Antibody variants against an LprI domain protein

The target was a lysozyme inhibitor LprI N-terminal domain-containing protein from Sphingomonadales: MSHTRILPAALLLGLGVCYTASAASEAPQAKVSPSFNCAKARAGSIDKVICASPELSQLDRDMDEDYMRAMAETPRAMWPDILAEQREFIRSRNKCMGIKKQRHHCIAFAYESRIQRLADWIDGSWQE

The starting antibody Fv, numbered sequentially along each chain, was: VH: QITLKESGPTLVKPTQTLTLTCTVSGFSLEEIVIHWIRQPPGKALEWLGVISLLDENNYNAAFMSRLTITKDNSKNQVVLTMNNMDPVDTATYYCARIEGRIYGFEYWGQGTLVTVSS VL: DIQMTQSPSSLSASVGDRVTITCKASQDIRKLLAWYQQKPGKAPKLLIYDASSRATGVPDRFSGSGYGTDFTFTISSLQPEDIATYFCQQGHRFPRTFGQGTKLEIK

The predicted pose of the binder on its target:
Amino acid sequence: MSHTRILPAALLLGLGVCYTASAASEAPQAKVSPSFNCAKARAGSIDKVICASPELSQLDRDMDEDYMRAMAETPRAMWPDILAEQREFIRSRNKCMGIKKQRHHCIAFAYESRIQRLADWIDGSWQE
Amino acid sequence: QITLKESGPTLVKPTQTLTLTCTVSGFSLEEIVIHWIRQPPGKALEWLGVISLLDENNYNAAFMSRLTITKDNSKNQVVLTMNNMDPVDTATYYCARIEGRIYGFEYWGQGTLVTVSS
Amino acid sequence: DIQMTQSPSSLSASVGDRVTITCKASQDIRKLLAWYQQKPGKAPKLLIYDASSRATGVPDRFSGSGYGTDFTFTISSLQPEDIATYFCQQGHRFPRTFGQGTKLEIK
């Protein structure tokens, strides 16, 4: 069962936070959660892996925001195609749980590829 | 000890297909991810693409129509194929790997200069 | 694609000087920024990843900072062996993209 929502509710009209570097240290990262409820993540599940990683949690949030934007900006007749792609993305991502080493990179790759494809939906490149 | 080595032709004629092989020693391709990157003489590095641990590709759109990356886990090799070569494709071609959660390329092959000319 | 713009394109400095190079991303890449050193005829060498973390074996004189779109790379006290081209790379999105490079010379 996919744990990433296909049509997440909630929208966060996030105000851009302008981080300023004040020293040689890196700027503090904003706290982020993934698009799903981490309190309900089962032990041993991919949701637990994502929740334990700030980087993967951020990728999930980014992907979910782009998914919502793609649906909103693409004609409704094309929504079955975006949904089918989303389901396939979830299947592909979940295969990463069979990877012992570099699981984090496997999951990150899946999210980055999906985000790139969702950008194509948003900017109209899917017509080409 | 991890090593990456590019091999293949160093001279290619325009319109021909380039095939380069990256041979990995010290690690199994089931454990690492290899990217292809090139550098035209005196110019910036250009990322070409990657094949994932699940055999899925991501290609730079600028090269996507003529680029294929495949791998053979039994030979520990990743193969780059680029069709319809042109003199502007003259460059040093590198294979490089990312390890862990680092989004930078920690290990690089020595590179191979491919010249495209008549 | 995310464009990476470096400044300056070249610079000359004396041994012992503090050297600063900047890199600007065309969009927010958070901390996912790497810095490389490349000497003529050689493959790039990773110096800094995640904007400020030194790669294994990299001397303390090399440092980086930044978050979002504006990043800085510093050599605190330039050494003769630091003659090279330096460039940044974003790891936030595909395709990975590189700065055009800064050629560093010793006076």

Every structure and binding outcome described here was computed, not measured.

The first variant combined heavy p.Leu54Ile/light p.Arg30Phe. Heavy Leu54 rested against target Lys95, Ile99 and Cys106, while light Arg30 touched target Gln58 and formed a salt bridge with Asp62. The pair was predicted to weaken binding greatly, and the starting design remained the reference. No reliable complex emerged, so altered leucine packing and loss of the positive charge were both possible causes.

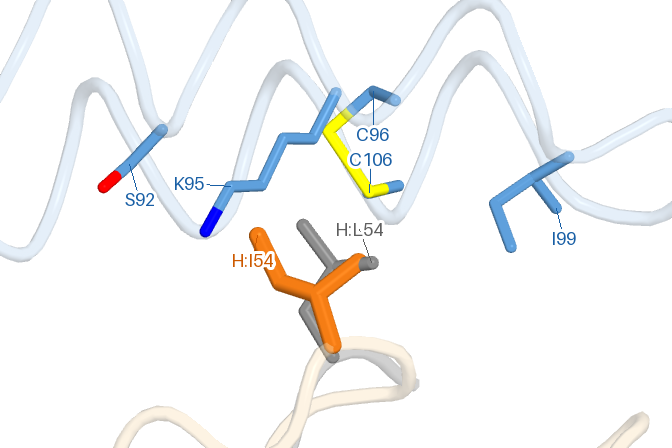
Heavy p.Leu54Ile, with the old side chain in gray, the new one in orange, and target residues including Lys95, Ile99 and Cys106 in blue. Here and below, any dashes link polar atoms that lie close in one sampled model; the description keeps to bonds found in a majority of the models.

Heavy p.Ile32Asp replaced a residue with no consistent target contact. Predicted binding strengthened greatly, and this variant became the reference. The aspartate formed a salt bridge with target Lys101 and a hydrogen bond with Gln102, suggesting that this polar target loop suited a carboxylate better than a hydrocarbon.

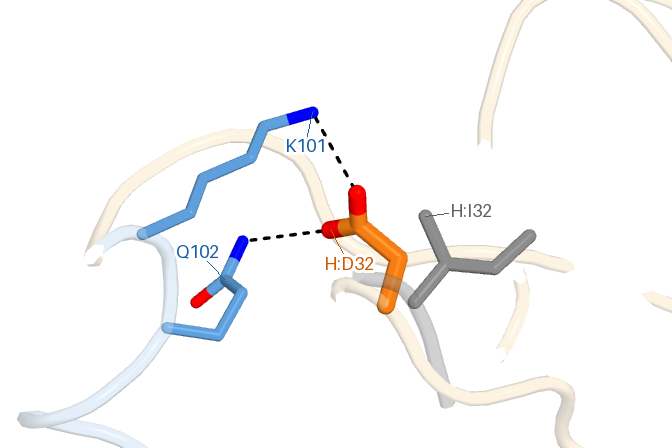
Heavy p.Ile32Asp beside target Lys101 and Gln102.

In heavy p.Val33Asn/p.Arg101Lys, the original valine had no stable contact in the reference, and the arginine lay against target His104. Together the changes were predicted to strengthen binding, and both were carried forward. The lysine kept that contact, while the asparagine only grazed target His105 and Phe109. Heavy Asp32 lost its salt bridge but packed against target Gln102, which also gained a hydrogen bond from the heavy Ile98 backbone. A better fit there may have helped, though neither change could be credited alone.

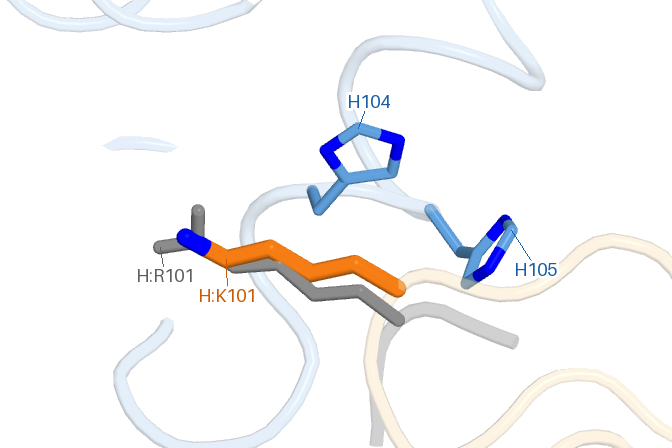
Heavy p.Arg101Lys with target His104 and His105.

Next came heavy p.Glu56Tyr/light p.Arg93Asn. The glutamate hydrogen-bonded to target Ser92 and touched Phe109; the arginine formed a salt bridge with target Asp62 and leaned on Ile115. This variant was predicted to weaken binding sharply and was dropped. The tyrosine still touched target Ser92 and Phe109 and hydrogen-bonded to Lys95, but the asparagine found no lasting partner. Losing the arginine's contacts was a plausible cause, although it was not tested separately.

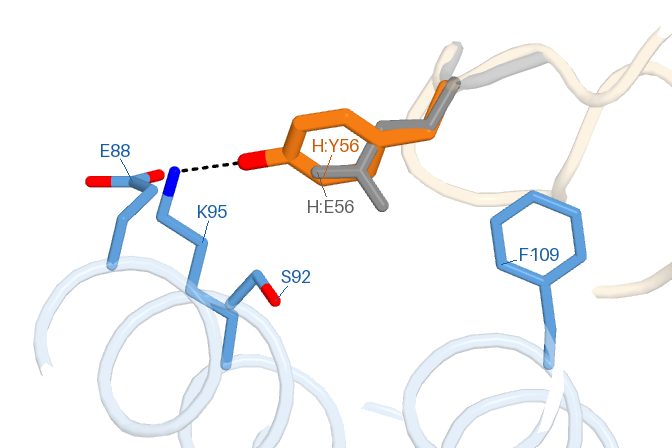
Heavy p.Glu56Tyr among target Glu88, Ser92, Lys95 and Phe109.

Light p.Lys31Asn changed a lysine that formed a salt bridge with target Glu55. Predicted binding stayed about the same, and the reference was kept. The asparagine made no regular contact, so the bridge apparently contributed little.

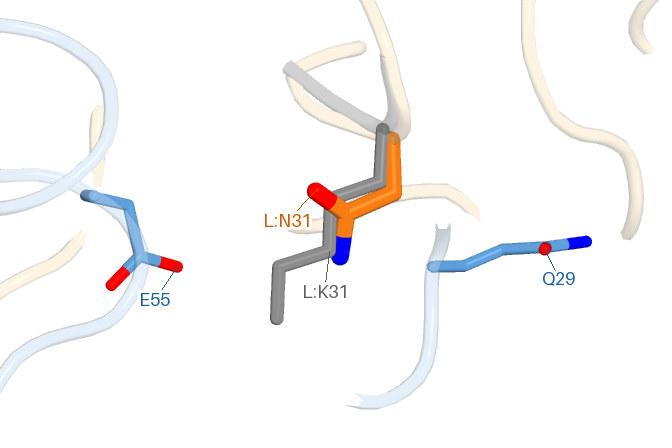
Light p.Lys31Asn near target Gln29 and Glu55.

Heavy p.Asp32Asn/p.Tyr103Asn altered the aspartate bonded to target Gln102, along with a tyrosine that packed against target Glu55, His105 and Ala108 and hydrogen-bonded to His104. Binding was predicted to weaken, and neither change was retained. Heavy Asn32 preserved the bond to target Gln102, whereas heavy Asn103 offered only a hydrogen bond to target Glu55. The missing aromatic surface probably mattered, though the lost negative charge could also have contributed.

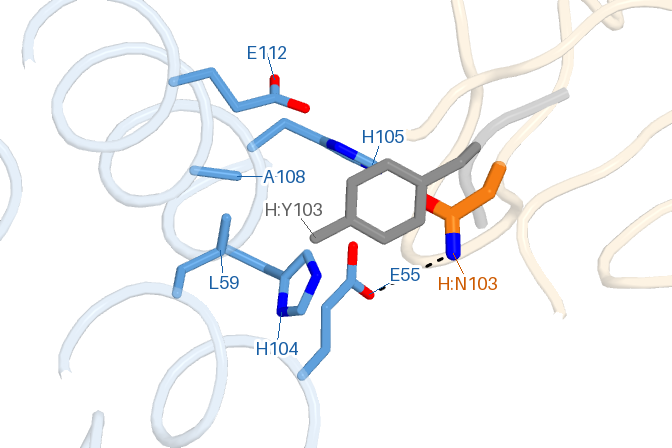
Heavy p.Tyr103Asn with target residues including Glu55, His104, His105 and Ala108.

Heavy p.Ile98Phe exchanged an isoleucine that sat against target His105 and hydrogen-bonded through its backbone to Gln102. This single change was predicted to weaken binding severely, leaving the reference in place. The phenylalanine still touched target His105, but the backbone bond disappeared. Its larger ring may have fitted poorly beside the histidine.

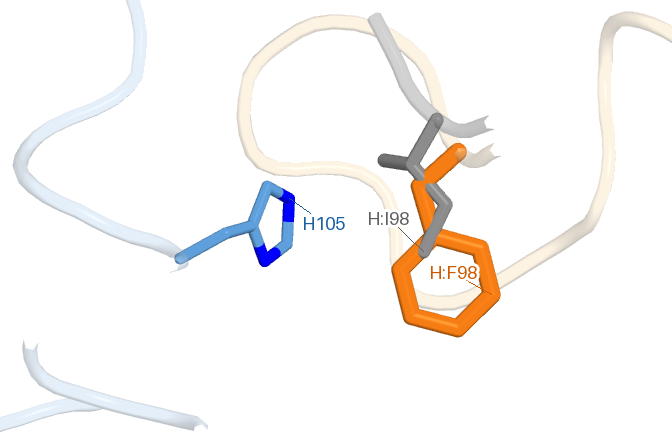
Heavy p.Ile98Phe next to target His105.

With heavy p.Glu31His, the residue replaced only skimmed target Lys101 and Gln102. The prediction for binding was essentially unchanged, and glutamate stayed. Histidine made similarly faint contacts with target Ile99 and Gln102, so there was probably little to gain or lose.

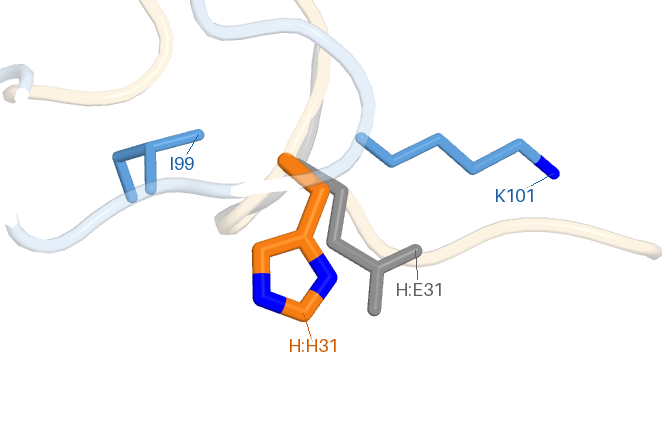
Heavy p.Glu31His near target Ile99 and Lys101.

Light p.Phe94Leu replaced a ring lying against target Phe109 and Glu112. It was predicted neither to strengthen nor to weaken binding appreciably, so the reference stood. Leucine kept only the contact with target Glu112, and several heavy-chain hydrogen bonds shifted or disappeared. A smaller hydrophobic side chain seemed sufficient here.

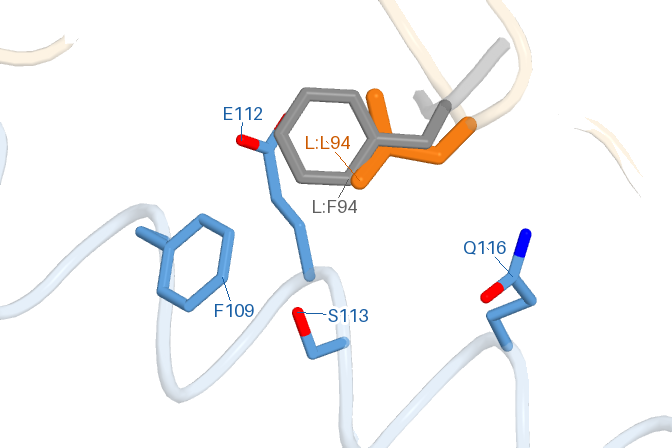
Light p.Phe94Leu with target Phe109, Glu112, Ser113 and Gln116.

Heavy p.Val50Leu/light p.Arg96Pro involved a valine touching target Phe109 and an arginine salt-bridged to target Glu112. Predicted binding weakened drastically, and the pair was set aside. The antibody could not be placed on the target with confidence. Proline removed a charge and may have distorted its loop, while leucine may have crowded target Phe109, but these effects could not be separated.

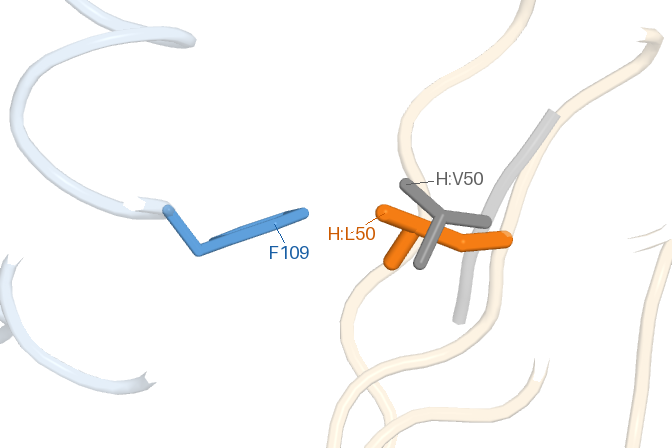
Heavy p.Val50Leu superimposed on the reference complex, beside target Phe109.

In heavy p.Leu53Asp/light p.Leu32Val, the heavy-chain leucine contacted target Ile99 and Cys106, and the light-chain leucine just reached target Glu55. The combination was predicted to weaken binding greatly and was not kept. There was no dependable complex to inspect. Placing a charge against a nonpolar patch was a likely penalty, although the light-chain change may have shared the blame.

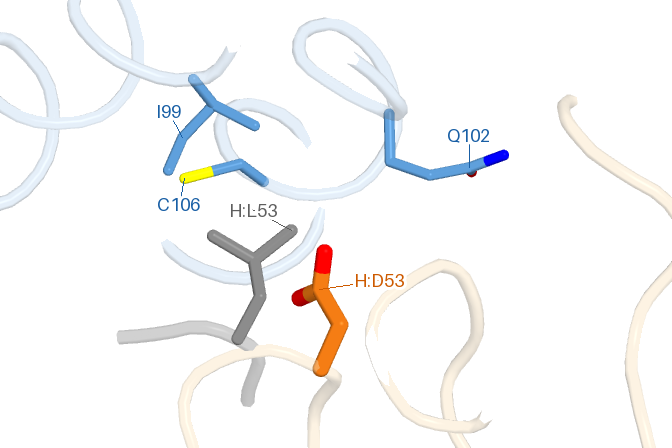
Heavy p.Leu53Asp with target Ile99, Gln102 and Cys106.

Heavy p.Ile98Thr returned to the isoleucine that touched target His105 and bonded to Gln102. Predicted binding held roughly level, and isoleucine remained in the reference. Threonine hydrogen-bonded to target His105 but, like phenylalanine, lacked the backbone bond to Gln102. Size and shape therefore explained this position better than that bond did, since isoleucine and threonine are both compact and beta-branched.

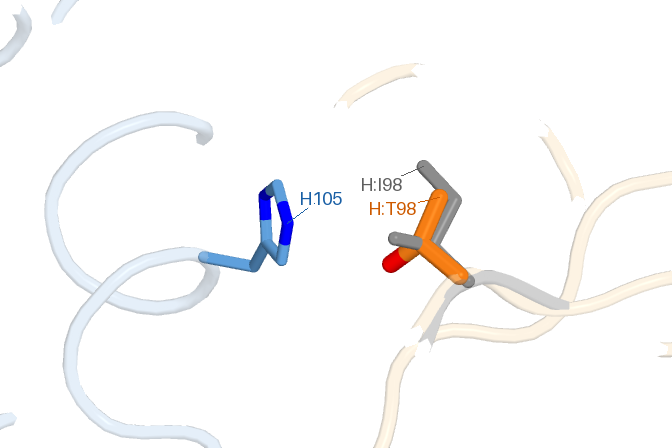
Heavy p.Ile98Thr beside target His105.

Heavy p.Gly100Tyr/p.Tyr103Arg changed a glycine whose backbone hydrogen-bonded to target His105, and the tyrosine spanning target Glu55, His104, His105 and Ala108. A large weakening of binding was predicted, so both were discarded. The new tyrosine met target Gln102, the arginine scarcely reached target Glu55, and the backbone bonds from heavy positions 98, 100 and 102 were lost. Either change could have unseated this third heavy-chain binding loop.

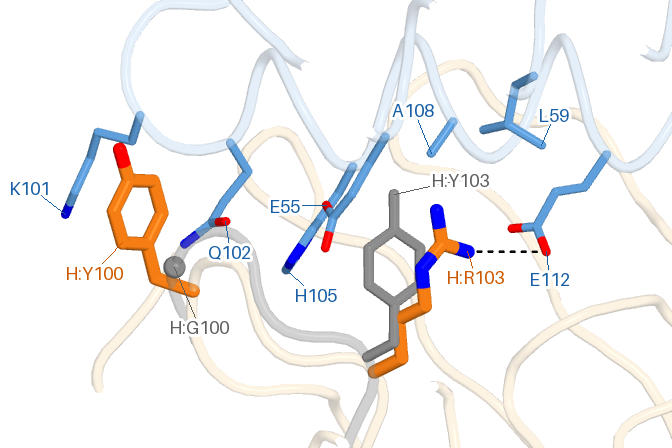
Heavy p.Gly100Tyr/p.Tyr103Arg with target residues including Glu55, Gln102, His105 and Ala108.

Light p.Lys31Ser again replaced the lysine paired with target Glu55. It made little difference to predicted binding and was not adopted. Serine, like asparagine, had no persistent contact, supporting the inference that this salt bridge was dispensable.

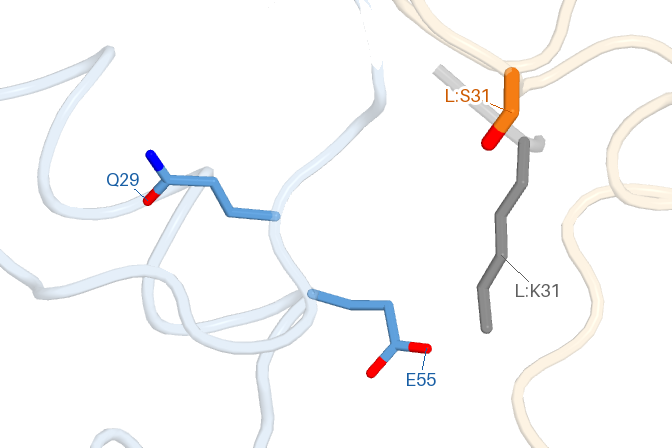
Light p.Lys31Ser near target Gln29 and Glu55.

Heavy p.Leu53Ala shortened the leucine resting on target Ile99 and Cys106. The change was predicted to strengthen binding and entered the reference. Alanine only brushed target Ile99, but heavy Glu31 now packed against that residue and hydrogen-bonded to the target backbone at Lys100 and Gln102. Removing bulk without adding aspartate's charge may have let the neighboring loop settle closer.

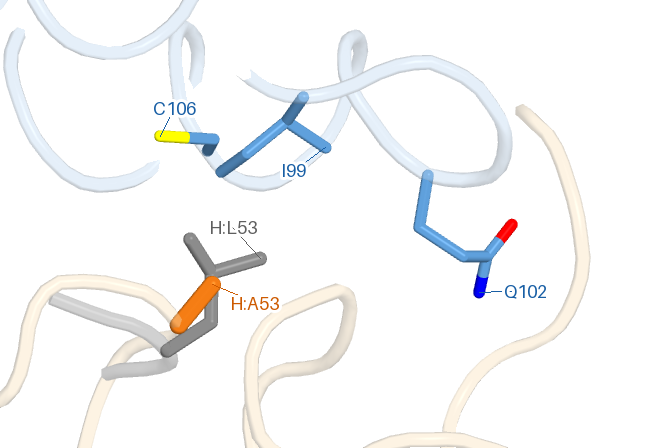
Heavy p.Leu53Ala with target Ile99, Gln102 and Cys106.

The best design overall carried heavy p.Ile32Asp/p.Val33Asn/p.Leu53Ala/p.Arg101Lys with an unchanged light chain, and was predicted to bind far more strongly than the start. Its sequence was: VH: QITLKESGPTLVKPTQTLTLTCTVSGFSLEEDNIHWIRQPPGKALEWLGVISALDENNYNAAFMSRLTITKDNSKNQVVLTMNNMDPVDTATYYCARIEGKIYGFEYWGQGTLVTVSS VL: DIQMTQSPSSLSASVGDRVTITCKASQDIRKLLAWYQQKPGKAPKLLIYDASSRATGVPDRFSGSGYGTDFTFTISSLQPEDIATYFCQQGHRFPRTFGQGTKLEIK

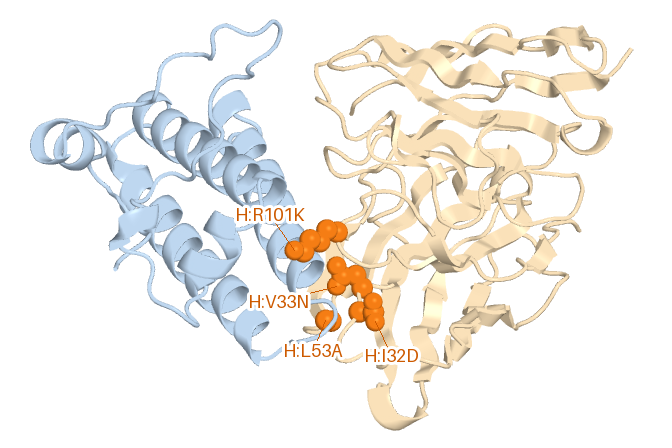
The whole final complex, with the target pale blue, the antibody pale orange, and side chains differing from the start as orange spheres.

Taken together, the predictions favored polar groups facing the target loop from Ile99 to Gln102. Aspartate at heavy 32 had the clearest support, and a small, uncharged alanine at heavy 53 also helped. Around target His104 and His105, they favored heavy Asn33 and Lys101 as a pair, a compact isoleucine or threonine at heavy 98 and, judging from paired changes, glycine at heavy 100 and tyrosine at heavy 103.

Elsewhere, the favored design kept heavy Leu54 against target Lys95, Ile99 and Cys106, and surrounded target Phe109 with heavy Val50, Ser52, Glu56 and Asn58 and light Phe94. Light Arg30, Arg93 and Arg96 supplied positive charges for target Glu55, Asp62 and Glu112, respectively. Light 31, light 94 and heavy 31 tolerated the changes tried, although heavy Glu31 was tested before it gained its bonds to the target backbone. The predictions argued directly against a bulky ring at heavy 98. On evidence from paired changes alone, they also argued against a negative charge at heavy 53 and against removing those light-chain arginines.